# Substitutions in a minibinder against an Escherichia coli DUF6685 family protein

Target, a DUF6685 family protein from Escherichia coli: MVVPEVQNLISKEDIPHFSCDITDIQGISASKSEMYDIGDIYEFPLLRCPGLVTPVNEEHLRENMQYWELRLHRMRFAEYPWTERKLYWLNEGGSHHFAAARYQACRLGISVPLTGRLSRFHVNMQMVSALCQQWQLFAI

Starting minibinder: MSKIELGRKVVLEIYGEPPKEDNLYLFLQPKGSKEKVLHVYKVVFDDDGELKIVVEEYRKDENGKWRLVYSTD

Computed backbone of the complex, before any changes:
Amino acid sequence: MVVPEVQNLISKEDIPHFSCDITDIQGISASKSEMYDIGDIYEFPLLRCPGLVTPVNEEHLRENMQYWELRLHRMRFAEYPWTERKLYWLNEGGSHHFAAARYQACRLGISVPLTGRLSRFHVNMQMVSALCQQWQLFAI
Amino acid sequence: MSKIELGRKVVLEIYGEPPKEDNLYLFLQPKGSKEKVLHVYKVVFDDDGELKIVVEEYRKDENGKWRLVYSTD
Repeated sequence: MVVPEVQNLISKEDIPHFSCDITDIQGISASKSEMYDIGDIYEFPLLRCPGLVTPVNEEHLRENMQYWELRLHRMRFAEYPWTERKLYWLNEGGSHHFAAARYQACRLGISVPLTGRLSRFHVNMQMVSALCQQWQLFAI
Repeated sequence: MSKIELGRKVVLEIYGEPPKEDNLYLFLQPKGSKEKVLHVYKVVFDDDGELKIVVEEYRKDENGKWRLVYSTD
């Protein structure tokens, strides 16, 4: 039997009208071409899709932002307490074009506003303390 | 061996792949014993991106391999 307090260890806060800048995004789920985490989101496009990054100019930034898989009208974001509150884009493809656009916006000093839904997760620290009294606990 | 390295080895042994950065795996074992029991609370995301916690219990067999005994999924 699962202990009931463990089932409430993580809670979710829904923020249906969330706004940020593309450079606020510090993570994405995964690239379709990658079997692992993307690593540093700034360096990712330089390593994996340099042709989408260069030339760095406003026209190329706009082209990358128009890629259909960015799904700008229904973006979803997440914030996890175990990742030091990194802001994630929950992508369904489009990781290369998004990351390239992000890089360009950063290099150019151009604001690129994003809107969507944010799922903010919280850890019940009182419950963590209770678990640690009887259990060895470690997290990845 | 650090707890992080130990946890990554356990994830590889149980799931056959390294852990993802945005996932959380909680491993619980009773204190003060050479336990052959491991509880895993795996944070997963469904197709809509909604959080779901899957609770699994593993027991170590005679060969030292973790065998799934219970899952909420």

All structures and binding effects described here were computed, and only experiments could confirm them.

## Mutant 1

The starting design, the first template, received p.Lys3Leu and p.Val11Tyr in its helix. It had no reliable placement on the target, so neither original residue had assignable contacts. The pair was predicted to be harmless but no help. The placement remained uncertain, and both substitutions were dropped.

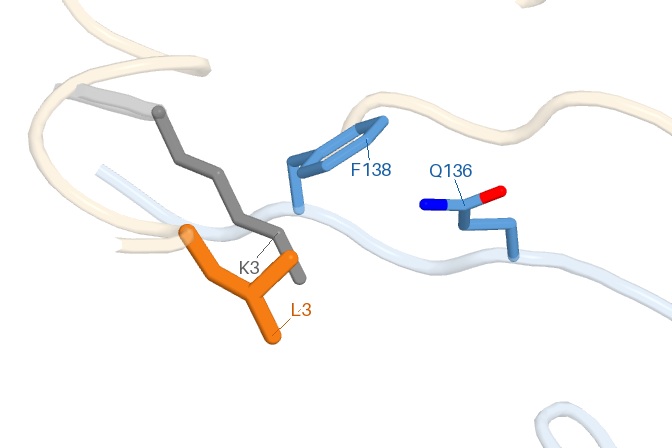
Substitution p.Lys3Leu near target Gln136 and Phe138, with the old side chain gray, the new one orange and target residues blue. In every panel, a dashed line is a polar contact in that particular model; the discussion ignores those that don't recur across predictions.

## Mutant 2

The same unplaced template took p.Pro30Lys in strand 1 and p.Phe45Ile in strand 2. The modelled interaction became much stronger, and this mutant became the template. Lys30 lay against target Trp135, while Ile45 touched target Lys32 and Tyr80 and hydrogen-bonded to Lys32 through its backbone. Removing proline restores a backbone NH and may have regularized the strand, and branched isoleucine suits a sheet, but their contributions were not separated.

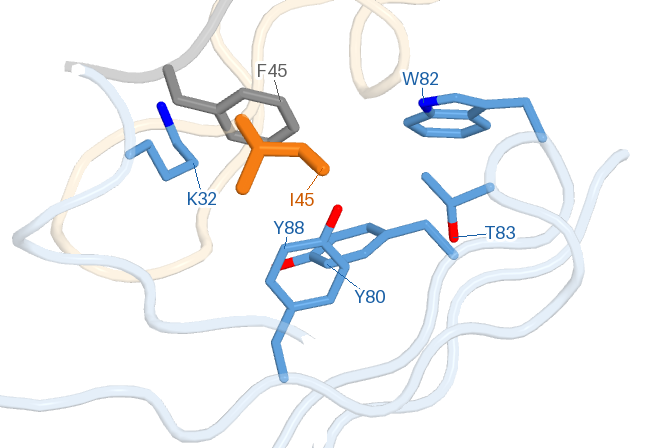
Substitution p.Phe45Ile with target Lys32, Tyr80 and Trp82, the old binder superposed on the new pose.

## Mutant 3

In strand 2, p.Tyr41Phe accompanied the reversion p.Ile45Phe. Tyr41 had touched target Val3 and Val6 and hydrogen-bonded to the Val3 backbone; Ile45 had met target Lys32 and Tyr80. These substitutions were predicted to be very harmful. Phe41 kept only Val6, and Phe45 lost Lys32, settling among target Tyr80, Trp82 and Phe121. Either the missing hydroxyl or the bulkier residue 45 could have been responsible.

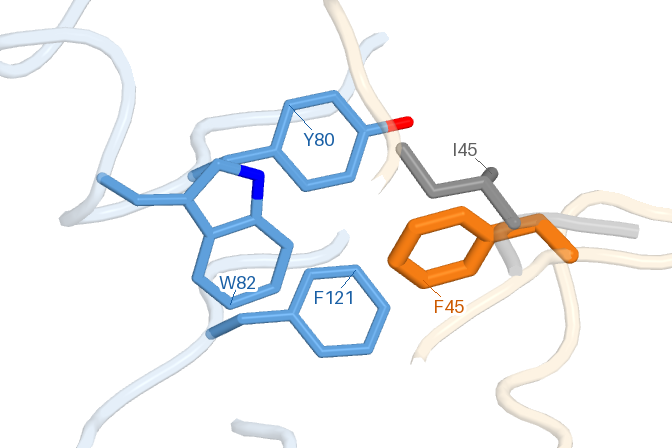
Substitution p.Ile45Phe with target Tyr80, Trp82 and Phe121, the old binder superposed on the new pose.

## Mutant 4

Next came p.Ile4Val, at a helix residue that grazed target Ile140, and p.Val43Pro, at a strand 2 residue resting on target Ile10 and Trp82. The modelled interaction grew stronger, and both were carried into a new template. Val4 remained peripheral, and Pro43 met target Tyr80. The pose shifted, with binder Glu21 and Asp22 gaining hydrogen bonds to target Tyr88 and Ser29. Proline often stacks well against aromatic rings, although the benefit may have come from the overall repositioning.

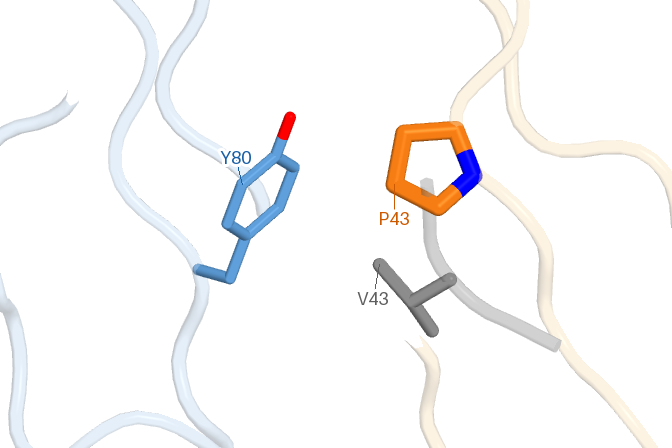
Substitution p.Val43Pro beside target Tyr80, the old binder superposed on the new pose.

## Mutant 5

Leu26 in strand 1 contacted target Ala139, and Val37 in strand 2 contacted target Trp135. With p.Leu26Arg and p.Val37Leu, the modelled interaction was far weaker, so the template stood. Leu37 retained Trp135, but Arg26 met target Leu137 instead of Ala139. The pose moved, breaking the polar links from binder Glu21 and Asp22 to target Lys86, Tyr88 and Ser29. A charge in this nonpolar patch was a plausible cause.

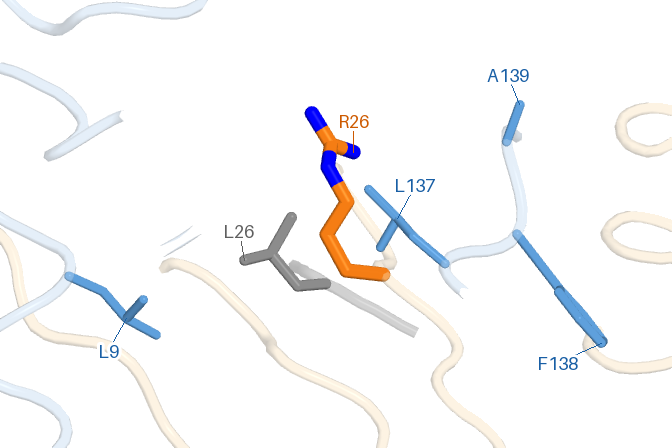
Substitution p.Leu26Arg among target Leu9, Leu137, Phe138 and Ala139.

## Mutant 6

This mutant combined p.Gln29His and p.Arg59Leu. Gln29 had paired backbone to backbone with target Gln136, while Arg59 in strand 3 touched target Met1 and hydrogen-bonded to its backbone. The changes were predicted to be harmless, without displacing the template. His29 preserved the pairing, which needs no particular side chain, and Leu59 met target Val2. The bond to Met1 thus appeared dispensable.

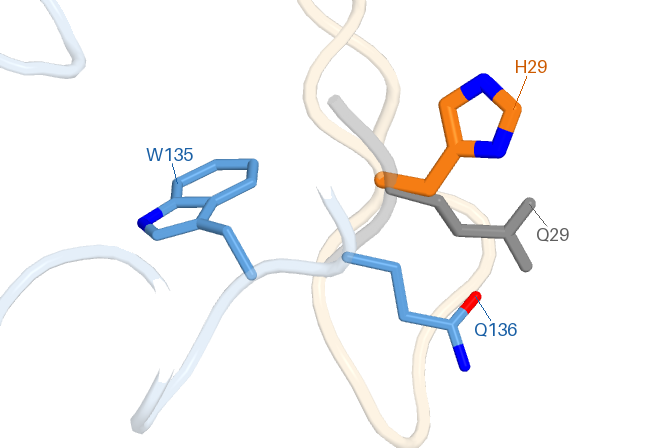
Substitution p.Gln29His beside target Trp135 and Gln136.

## Mutant 7

Neighbors in strand 1 were changed by p.Leu24Ile and p.Tyr25Phe. Leu24 had leaned on target Trp82, and Tyr25 held target Ile140 through both backbone pairing and packing. The modelled interaction weakened, and neither was kept. Both new residues preserved those contacts, leaving the decline without a clear local explanation, though the distant contact between binder Tyr70 and target Val6 disappeared.

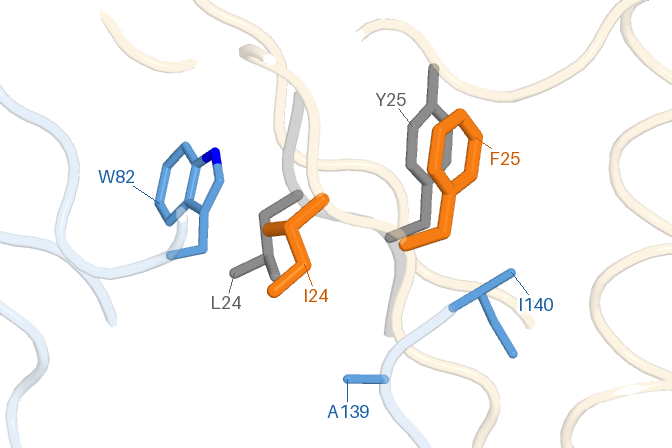
Substitutions p.Leu24Ile and p.Tyr25Phe with target Trp82, Ala139 and Ile140.

## Mutant 8

Strand 3 received p.Ile53Met and p.Glu57Asp. Ile53 had sat against target Trp82 and Phe121; Glu57 touched target Val2 and hydrogen-bonded to the Val3 backbone. Predicted binding was essentially unchanged, as was the choice of template. Met53 additionally reached target Tyr80, and the shorter Asp57 bonded to the Val2 backbone instead. Flexible, nonpolar methionine seemed an adequate match for this aromatic cluster.

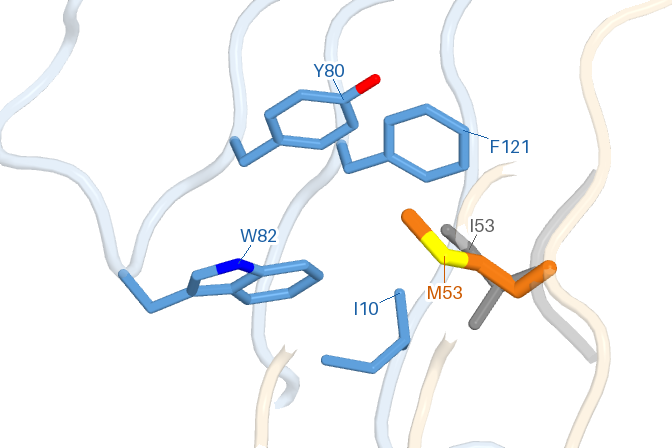
Substitution p.Ile53Met among target Ile10, Tyr80, Trp82 and Phe121.

## Mutant 9

Here p.Lys30Arg altered a contact with target Trp135, and p.Ile53Tyr altered one with target Trp82 and Phe121. The combination was predicted to be harmful and was discarded. Arg30 kept Trp135 and added a hydrogen bond to target Gln134, but Tyr53 exchanged Trp82 for target Ile10. Binder Glu50 also lost its salt bridge to target Lys12. A rigid ring may have fitted less well at 53 than isoleucine or methionine.

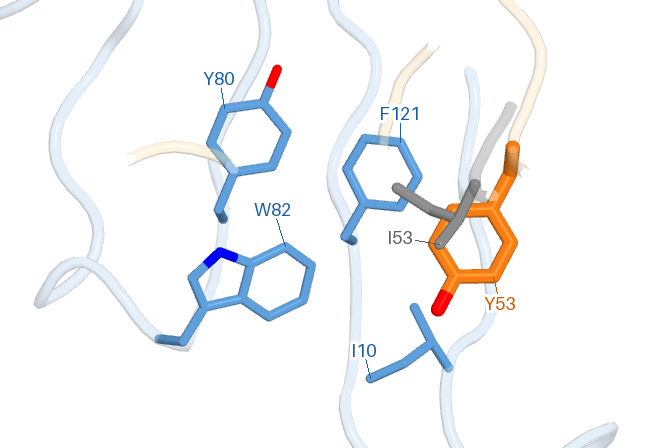
Substitution p.Ile53Tyr among target Ile10, Tyr80, Trp82 and Phe121.

## Mutant 10

Leu24, against target Trp82, and the loop residue Glu35, against target Trp135, underwent p.Leu24Tyr and p.Glu35Lys. A weaker modelled interaction left the template in place. Tyr24 spanned target Trp82 and Ala139, while Lys35 only brushed Trp135. Binder Leu26 lost Ala139, suggesting that the larger ring crowded it, although the charge reversal at 35 could also have mattered.

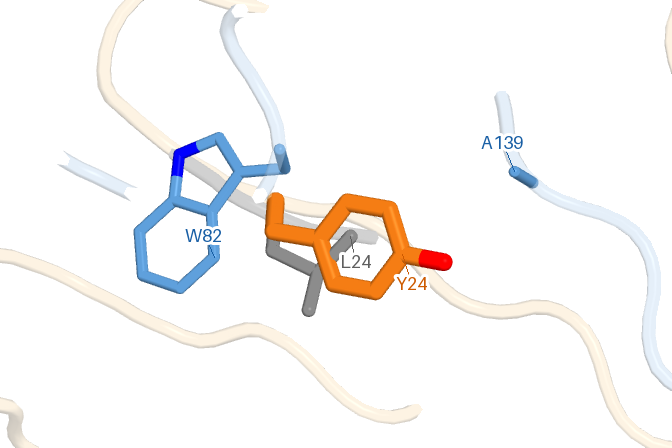
Substitution p.Leu24Tyr with target Trp82 and Ala139.

## Mutant 11

The substitution p.Lys20Arg, at a loop residue skimming target Glu34 and Met35, was paired with p.Leu24Ile at the contact with target Trp82. The modelled interaction weakened sharply, and the mutant was set aside. Arg20 made only glancing contacts, and Ile24 still met Trp82, which hardly explained so large a loss. Its recurrence from mutant 7 cast suspicion on isoleucine, whose branch near the backbone may fit poorly here.

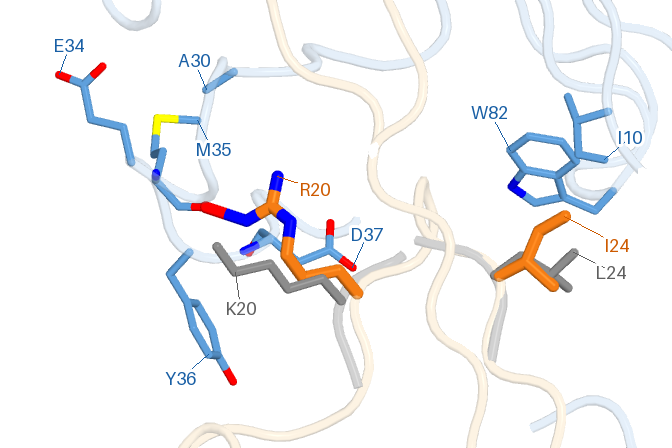
Substitutions p.Lys20Arg and p.Leu24Ile with target Glu34, Met35, Tyr36 and Trp82.

## Mutant 12

Tyrosines were replaced by p.Tyr25Leu and p.Tyr70Arg. Tyr25 had paired with and lain against target Ile140, and Tyr70 in strand 4 covered target Val2 and Val6. The result was predicted to be strongly harmful, and the template was retained. Leu25 kept its contacts, whereas Arg70 left the valines and scarcely reached target Met1. A charge beside that nonpolar surface, or the missing ring at 25, may have been costly.

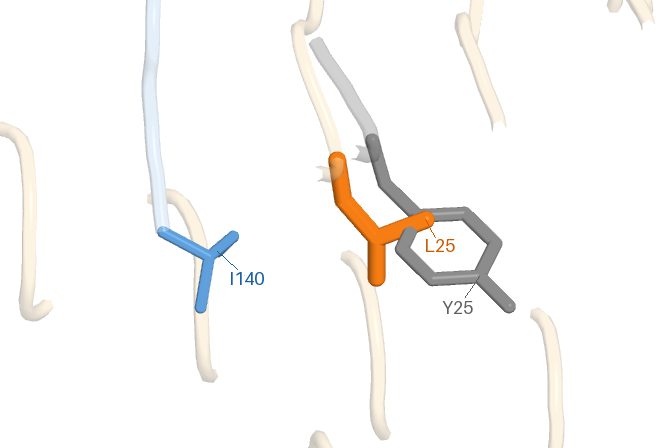
Substitution p.Tyr25Leu beside target Ile140.

## Mutant 13

His39 in strand 2 touched target Val3 and Val6, and Tyr70 touched target Val2 and Val6. Introducing p.His39Arg and p.Tyr70Phe proved harmless in the prediction, though not enough to replace the template. Both new residues retained Val6, and Arg39 formed a salt bridge with target Glu5. That gain may have been offset as binder Glu57 and Arg59 lost hydrogen bonds to the target's N-terminal backbone.

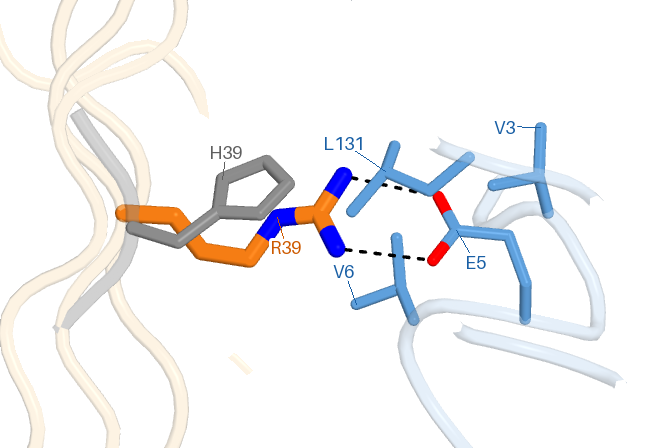
Substitution p.His39Arg with target Val3, Glu5 and Val6.

## Mutant 14

This time p.Tyr41Phe accompanied p.Glu57Leu. In the current template, Tyr41 rested on target Leu9 and Ile10, while Glu57 touched target Val2 and bonded to the Val3 backbone. The modelled interaction held steady, and the template stayed. Phe41 kept its partners and added target Val6; Leu57 kept only Val2. Unlike in the template for mutant 3, Tyr41 had no hydrogen bond to the target to lose, which may explain the tolerance.

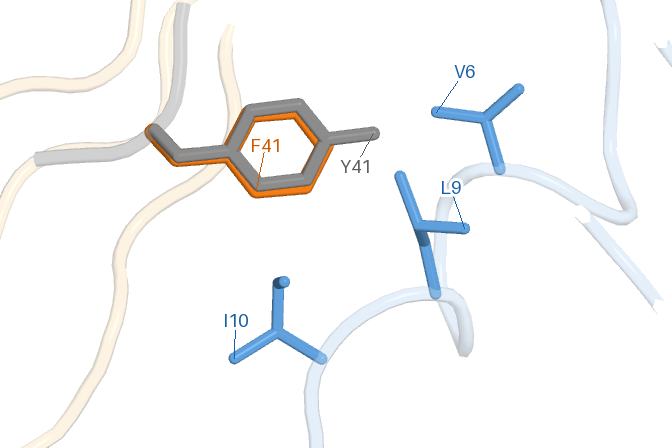
Substitution p.Tyr41Phe with target Val6, Leu9 and Ile10.

## Mutant 15

The same positions, facing target Leu9 and Ile10 and target Val2 and Val3 respectively, took p.Tyr41Met and p.Glu57Trp. This pair was predicted to be harmful and was not adopted. Met41 kept its partners and reached target Trp82, while Trp57 moved to target Met1 and Val6. Binder Val55 lost Val6, but it had also done so in mutant 14. Losing the ring at 41 or adding bulk at 57 remained possible causes.

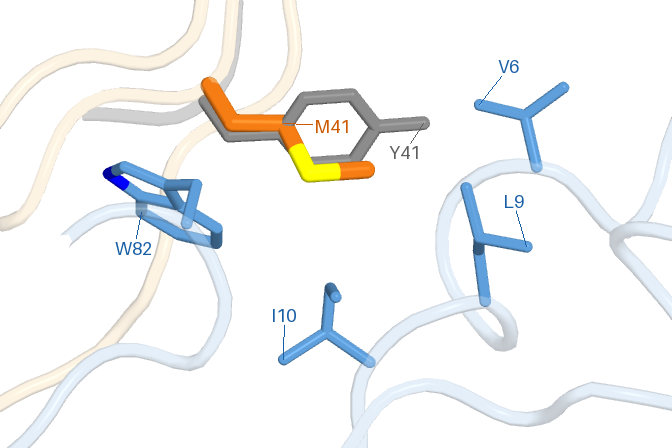
Substitution p.Tyr41Met with target Val6, Leu9, Ile10 and Trp82.

## Mutant 16

The substitutions were p.Asp22Asn and p.Tyr70Met. Asp22, in a loop, had touched target Tyr80 and Tyr88 and hydrogen-bonded to target Ser29 and, through its backbone, Trp82. Tyr70 had covered target Val2 and Val6. The predicted effect was neutral, and neither was carried forward. Asn22 lost only the Ser29 bond, and Met70 made no persistent target contact. Packing at 70 therefore seemed optional, so its loss alone probably did not explain mutant 12.

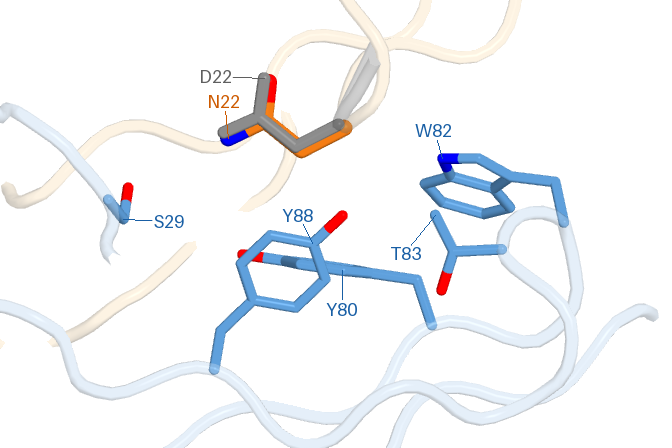
Substitution p.Asp22Asn with target Ser29, Tyr80, Trp82 and Tyr88.

## What the predictions favor

Mutant 4, carrying p.Ile4Val, p.Pro30Lys, p.Val43Pro and p.Phe45Ile, was best overall, with a confidently modelled interface and far stronger predicted binding than the start.

Its sequence: MSKVELGRKVVLEIYGEPPKEDNLYLFLQKKGSKEKVLHVYKPVIDDDGELKIVVEEYRKDENGKWRLVYSTD

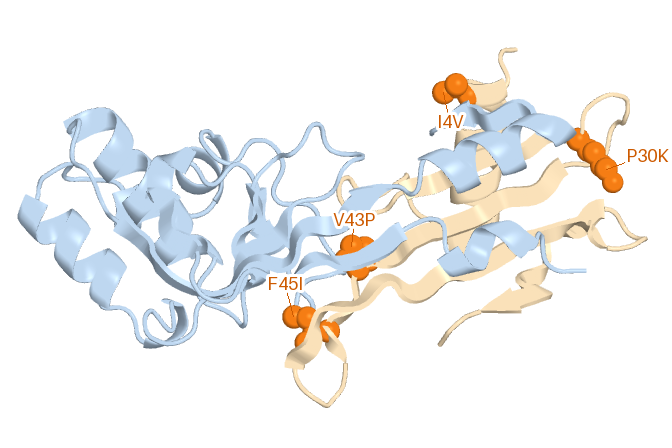
The final complex, with the target pale blue, the binder pale orange and side chains differing from the start as orange spheres.

The predictions favored a binder strand paired along the target's C-terminal segment, with the backbones of binder Tyr25, Phe27, Gln29 and Lys31 bonded to target Ile140, Phe138, Gln136 and Gln134. Binder Leu26, Leu28, Lys30 and Val37 supplied nonpolar surface against target Trp135, Leu137 and Ala139.

The target's aromatic cluster of Tyr80, Trp82 and Phe121 appeared to suit aliphatic binder residues: leucine at 24, proline at 43, and isoleucine or methionine at 53. Target Leu9 and Ile10 accepted tyrosine or phenylalanine at binder position 41. Salt bridges ran from binder Glu21 to target Lys86 and from binder Glu50 to target Lys12 and Arg117, though neither binder position was varied. Binder positions 22, 29, 39 and 59 tolerated the alternatives tried.

Because substitutions came in pairs, the warnings are provisional. The predictions favored keeping Leu24 and Tyr25 in the binder, and avoiding proline at 30, arginine at 26 or 70, and large rings at 45, 53 or 57.